Substitutions in a minibinder against a YolD-like family protein

The surface covered by the binder on this YolD-like family protein from Bacillaceae comprised a hydrophobic patch between a helix and several strands, a methionine-bearing loop, and a cluster of acidic side chains. The starting design, a 93-residue minibinder, met it with two helices and a loop. All structures were modeled, and the changes in binding are estimates that no experiment has tested.

Target sequence: MNKEPKVNYHITDFKDFNRVCLENKGLAFPELEKVMEDYILSQPRETMEFKECWIEDEQVEEGEIRKVQVNFFDHNMGSYIRLWGSKNNDNDQVLNMKVDAIDLETKEIVYERQLT

Starting binder sequence: SEREEQFRKLMRHIEERLRRKEREARDPGISEEERRKIKEEVERQLNFLRRILREGNFSHVLLFDDTEPLSSAQRELVRTLARYAERFLETLN

Each trial was made from, and compared with, the best design up to that point, called the working design. All substitutions were in the binder.

Trial 1 combined F48V and L63S, and predicted affinity was much lower. Binder Phe48, in the second helix, had rested on target Asn76 and Met77, and binder Leu63, in the loop, on target Tyr39 and Ile40. The variant could not be placed reliably. Both substitutions removed nonpolar surface, so either could have been responsible.

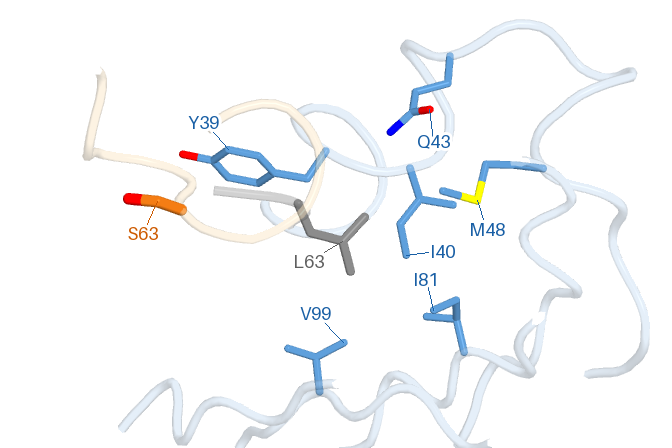
L63S overlaid on the earlier pose, with the old side chain gray, the new one orange, and target residues including Tyr39 and Ile40 blue. Only one of the repeated predictions is pictured each time, with dashes for its possible hydrogen bonds; the description keeps to bonds found in a majority of the models.

E41H and F64I together lowered predicted affinity in trial 2. Binder Glu41 had no persistent partner, whereas binder Phe64 lay against target Val35, Tyr39, Val99, Arg113 and Leu115. Loss of the aromatic ring was the likelier cause, although the substitutions were not separated and no dependable complex emerged.

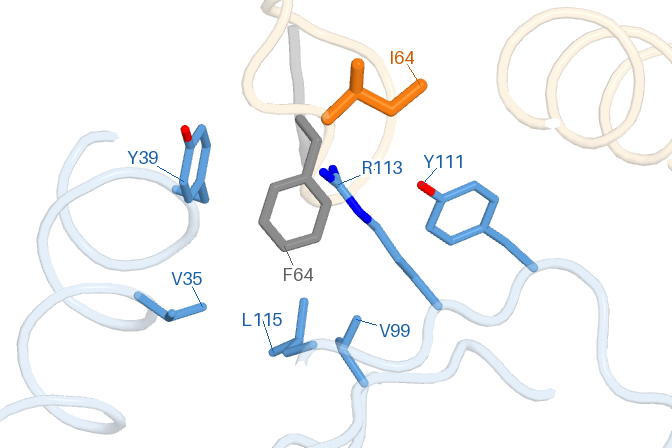
F64I among target Val35, Tyr39, Val99 and Leu115.

In trial 3, L62P left predicted affinity about the same and was not kept. The loop leucine had touched target Tyr111 and hydrogen-bonded to it through its backbone; proline met target Met48 instead. Binder Leu63 gained a backbone hydrogen bond to target Arg113 as binder Phe64 lost contact with that residue, suggesting an even exchange.

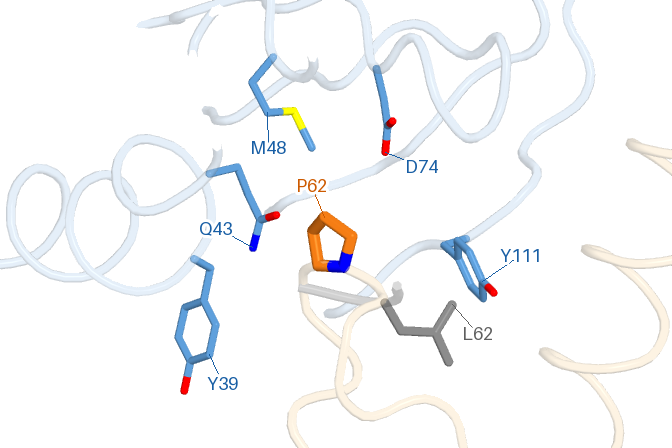
L62P near target Tyr39, Met48 and Tyr111.

Trial 4 paired H13S with F64L and gave lower predicted affinity. Binder His13, in the first helix, had hydrogen-bonded to target Asp103 and the Met77 backbone while lying against Val110. Serine may have been too short to span these partners, and leucine may have filled the hydrophobic patch less well than phenylalanine. The variant's placement was too uncertain to tell.

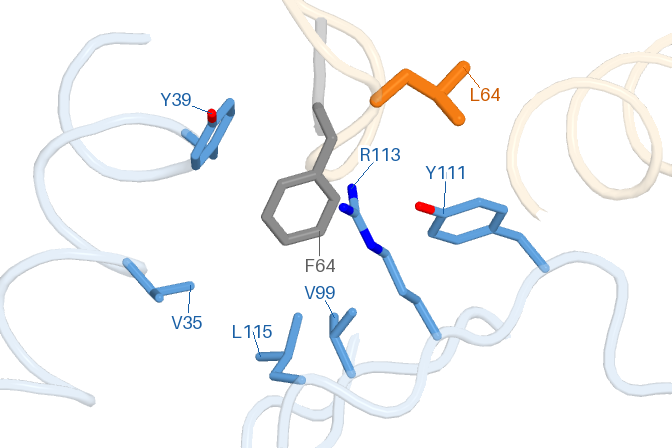
F64L with target Val35, Tyr39, Val99 and Arg113.

With R12K, H13Q and R44N in trial 5, predicted affinity fell. Binder Arg12 had formed a salt bridge with target Glu108, and binder Arg44 had grazed target His75 and Asn76. Lysine preserved the charge at position 12, but glutamine lacked the ring of binder His13. Without a trustworthy model, the loss could not be assigned to one substitution.

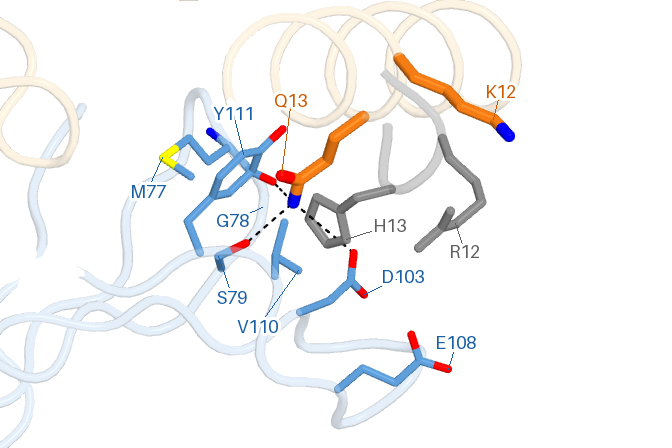
H13Q and R12K beside target Met77, Asp103, Glu108 and Val110.

Trial 6 introduced L10I, which raised predicted affinity and entered the working design. In the first helix, leucine had contacted target Met77 and Val110; isoleucine contacted Met77 and Tyr111. Binder Leu63 also came against target Tyr111. Because the two side chains are the same size, the gain probably reflected shape, with the branch nearer the backbone suiting this nonpolar surface.

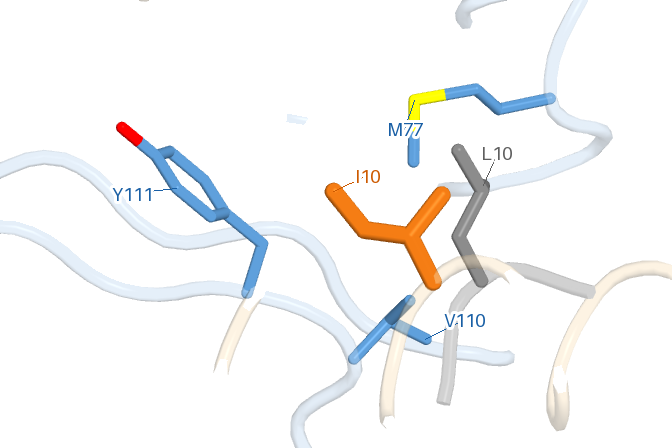
L10I beside target Met77, Val110 and Tyr111.

In trial 7, I10L and L62F gave lower predicted affinity. The restored leucine kept target Met77 but lost Tyr111. Binder Leu62 had by then settled on target Tyr39, Ile40 and Ile81, and phenylalanine added Val99 and Tyr111, including a backbone hydrogen bond to the latter. Undoing L10I might have explained the decline, so the effect of the larger loop residue remained unclear.

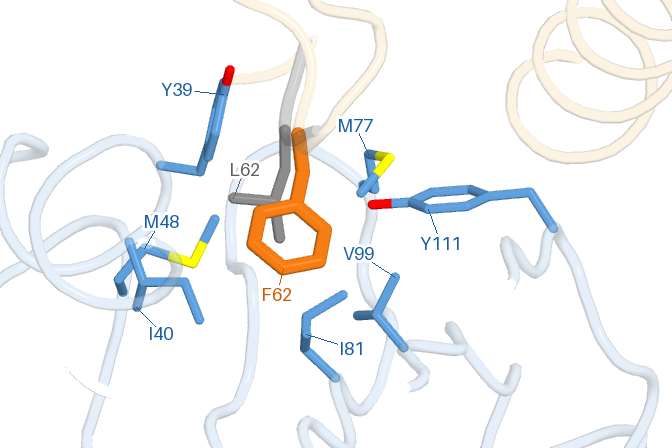
L62F among target Tyr39, Ile40, Ile81, Val99 and Tyr111.

R17P and R44T, in trial 8, lowered predicted affinity sharply and left no credible bound arrangement. Binder Arg17 had hydrogen-bonded to the backbone of target Gly78, and binder Arg44 had lain along target His75 and Asn76. Proline cannot donate that bond and may have distorted the first helix, though the shorter threonine could also have contributed.

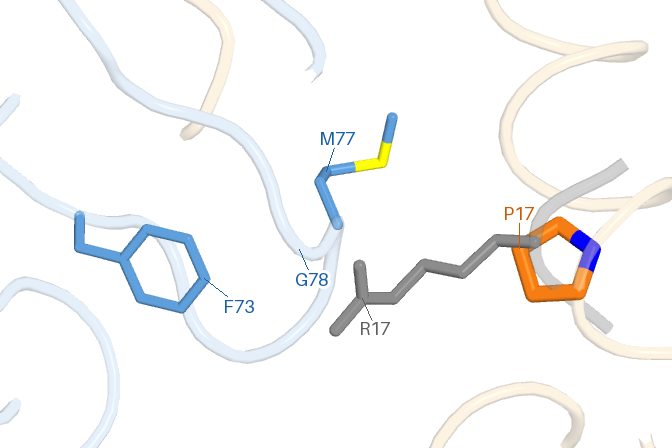
R17P near target Phe73, Met77 and Gly78.

Trial 9 made Q6L, H13R and L63I, and predicted affinity was far lower. Binder Gln6 had hydrogen-bonded to the backbone of target Glu112, which a leucine side chain cannot do. Arginine may have overfilled the histidine site between target Met77 and Asp103, and isoleucine may have disturbed the loop's fit on target Val99 and Tyr111. The model was too uncertain to distinguish these possibilities.

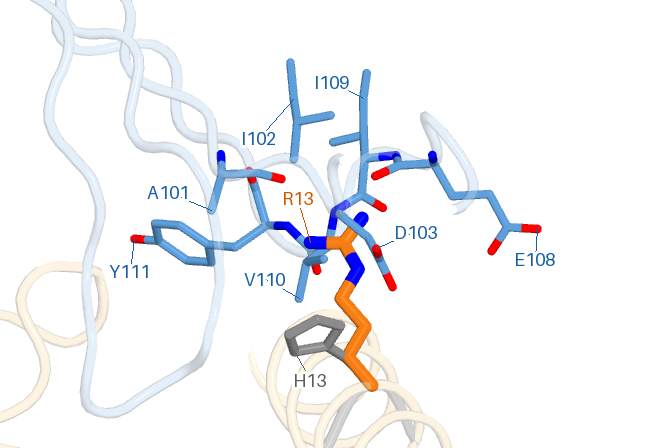
H13R overlaid on the earlier pose, with target Asp103, Glu108 and Val110.

R20I alone reduced predicted affinity in trial 10. From the first helix, arginine had formed salt bridges with target Asp103 and Glu105, whereas isoleucine only brushed Glu105. The binder's loop contacts also shifted, but the simplest reading was that this acidic cluster favored a long, positively charged partner.

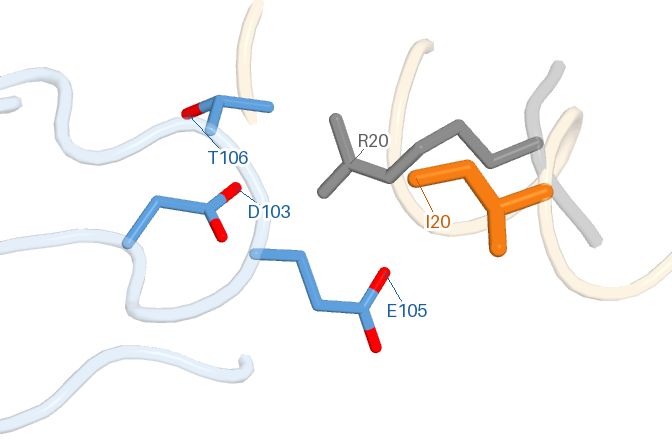
R20I facing target Asp103, Glu105 and Thr106.

Trial 11 joined Q45W to L62S, with a large drop in predicted affinity. Binder Gln45, in the second helix, had hydrogen-bonded to the backbone of target Asn76, and binder Leu62 had covered target Tyr39, Ile40 and Ile81. No reliable complex was obtained. Crowding by tryptophan and loss of hydrophobic cover with serine were both plausible causes.

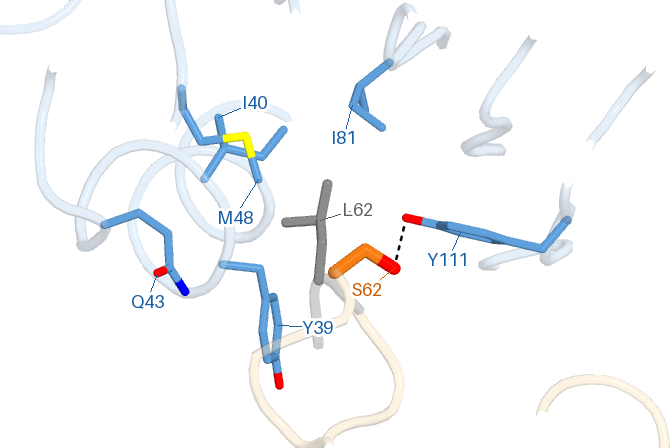
L62S with target Tyr39, Ile40 and Ile81.

After D65Q in trial 12, predicted affinity was essentially unchanged, and the working design kept aspartate. Both side chains at this loop position touched target Tyr39 and hydrogen-bonded to it, suggesting that the contact needed no charge. Binder Val61 and Leu62 gained contact with target Tyr111 without evident benefit.

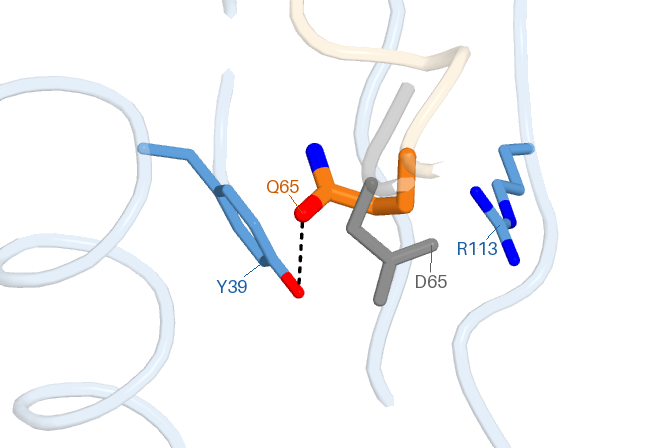
D65Q beside target Tyr39 and Arg113.

Trial 13 tested K9Y, for which predicted affinity was much lower. Binder Lys9, in the first helix, had only skimmed target Ile109 and Val110, and the tyrosine variant could not be positioned with confidence. Such light contacts did not explain so large a loss.

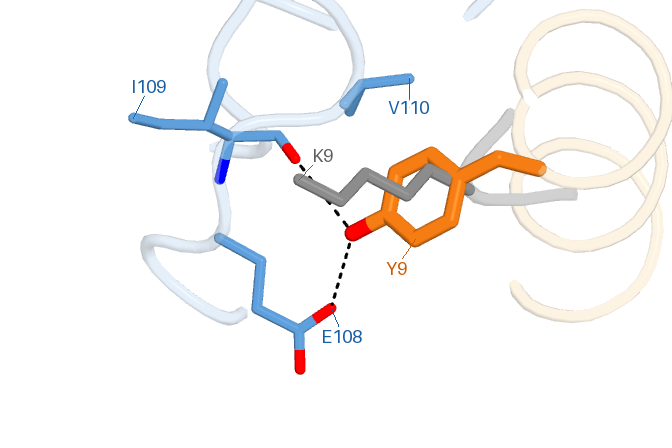
K9Y near target Glu108, Ile109 and Val110.

I14F and E16R gave higher predicted affinity in trial 14, and both were carried forward. In the first helix, binder Ile14 had made no lasting contact, but phenylalanine reached target Met77. Binder Glu16 had sat near the like-charged target Glu108, and arginine turned that probable repulsion into a salt bridge. Either or both may have outweighed the hydrogen bonds lost from binder Gln6, His13 and Gln45 to target Glu112, Asp103 and Asn76, respectively.

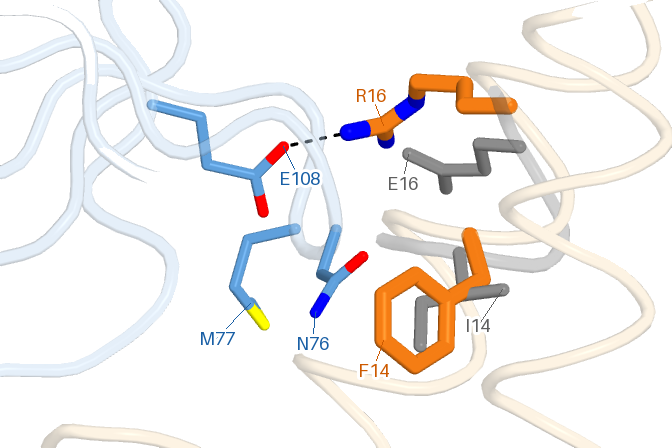
I14F and E16R with target Asn76, Met77 and Glu108.

In trial 15, D65N lowered predicted affinity. Aspartate now made only glancing contact with target Tyr39 and Arg113, and asparagine retained just that with Tyr39. A weak attraction to target Arg113 may have been lost. However, neutral glutamine had been tolerated in the previous working design, so charge alone was an incomplete explanation.

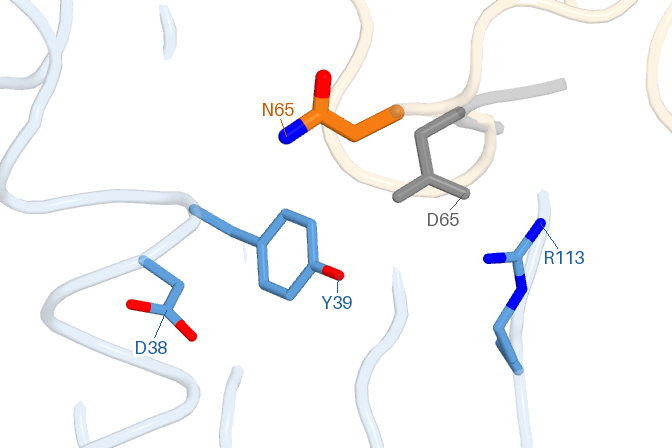
D65N near target Asp38, Tyr39 and Arg113.

K9W, in trial 16, produced a steep fall in predicted affinity. Lysine had lightly touched target Ile109 and Val110, and tryptophan grazed only Val110, while binder Gln6 regained its hydrogen bond to target Glu112. These contacts gave little explanation. Taken with K9Y, the result suggested that the position disfavored bulky rings or benefited from positive charge near the acidic cluster.

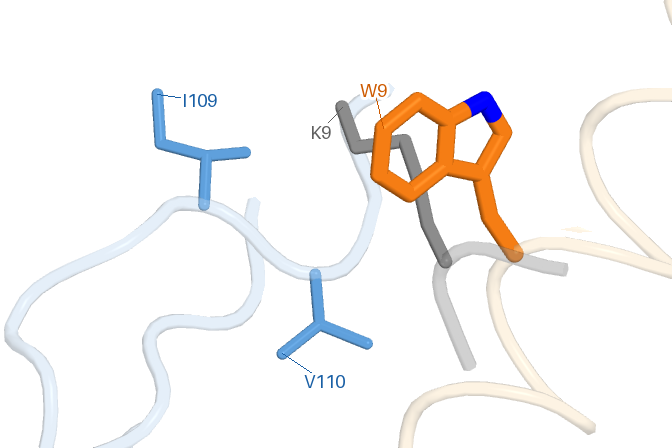
K9W beside target Ile109 and Val110.

Trial 17 made R44L, and predicted affinity was lower. Arginine had rested on target His75, whereas leucine scarcely reached His75 and Asn76. Hydrogen bonds gained by binder Gln6 and Leu62 did not compensate. A long polar side chain probably suited this target loop, consistent with the losses in the trials containing R44N and R44T.

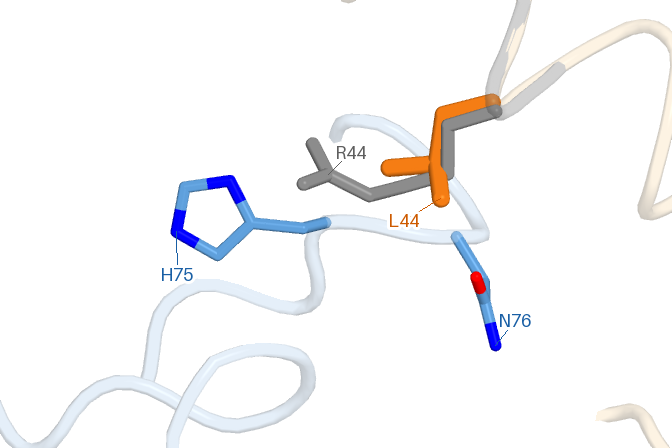
R44L facing target His75 and Asn76.

Trial 18 combined E24R, H60S and L62P; predicted affinity was much higher, and all three were kept. Neither binder position 24, in the first helix, nor 60, in the loop, held a steady contact before or after. Binder Leu62 had touched target Tyr39, Met48 and Ile81; proline kept Met48 and accepted a backbone hydrogen bond from target Tyr111. Binder Leu63 gained target Val35 and Tyr39, and binder Phe48 gained target Met77, while binder Gln6 left target Tyr111. The loop may have been better seated, and Arg24 may have added distant attraction to the acidic target. Since L62P alone had been neutral in the starting design, no single substitution could be credited.

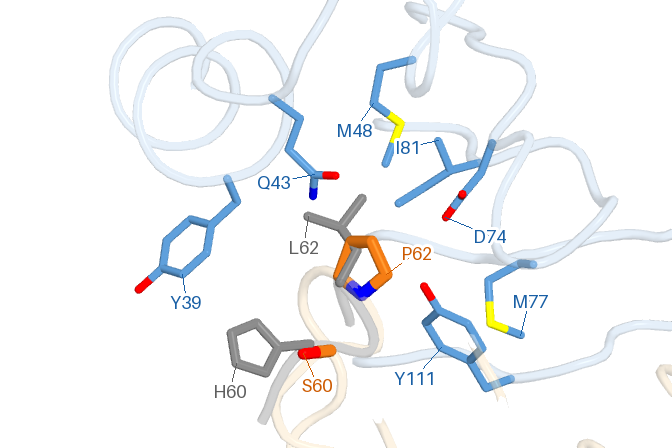
L62P and H60S with target Tyr39, Met48, Ile81 and Tyr111.

This variant was the best overall, with predicted affinity far higher than that of the starting design and a confidently modeled interface. It carried L10I, I14F, E16R, E24R, H60S and L62P.

Final binder sequence: SEREEQFRKIMRHFERRLRRKERRARDPGISEEERRKIKEEVERQLNFLRRILREGNFSSVPLFDDTEPLSSAQRELVRTLARYAERFLETLN

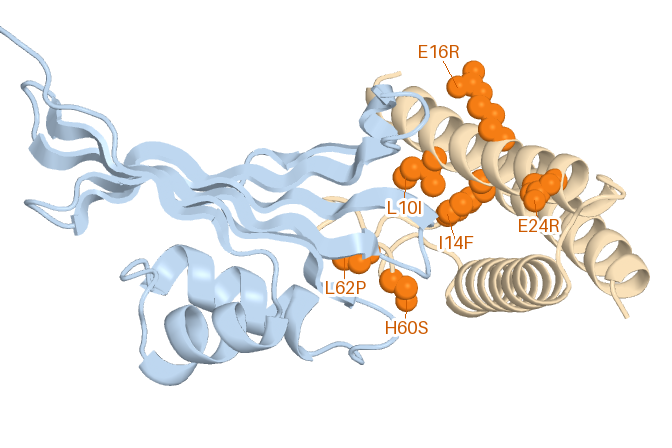
The final complex, with the target pale blue, the binder pale orange and side chains differing from the start as orange spheres.

The predictions favored nonpolar cover around target Met77, Val110 and Tyr111, supplied by the branched binder residue Ile10 and the rings of Phe14 and Phe48. Binder His13 added hydrogen bonds to the backbone of target Met77 and Gly78, and the long side chains of binder Arg17 and Arg44 lay along the same stretch. The acidic cluster was best matched by positive charge, with binder Arg16 facing target Glu108 and binder Arg20 facing target Asp103 and Glu105.

In the favored binder loop, Pro62 sat on target Met48, and binder Leu63 filled the patch formed by target Val35, Tyr39, Ile40 and Val99. Binder Val61 and Phe64 covered target Tyr111, and binder Asp65 paired with target Arg113. Single substitutions argued against aromatic residues at binder position 9, aliphatic replacements for Arg20 or Arg44, and asparagine at 65. Combined substitutions argued, less directly, against replacing binder His13, putting proline in the first helix, shrinking Phe48 or Phe64, and placing serine at 62 or 63.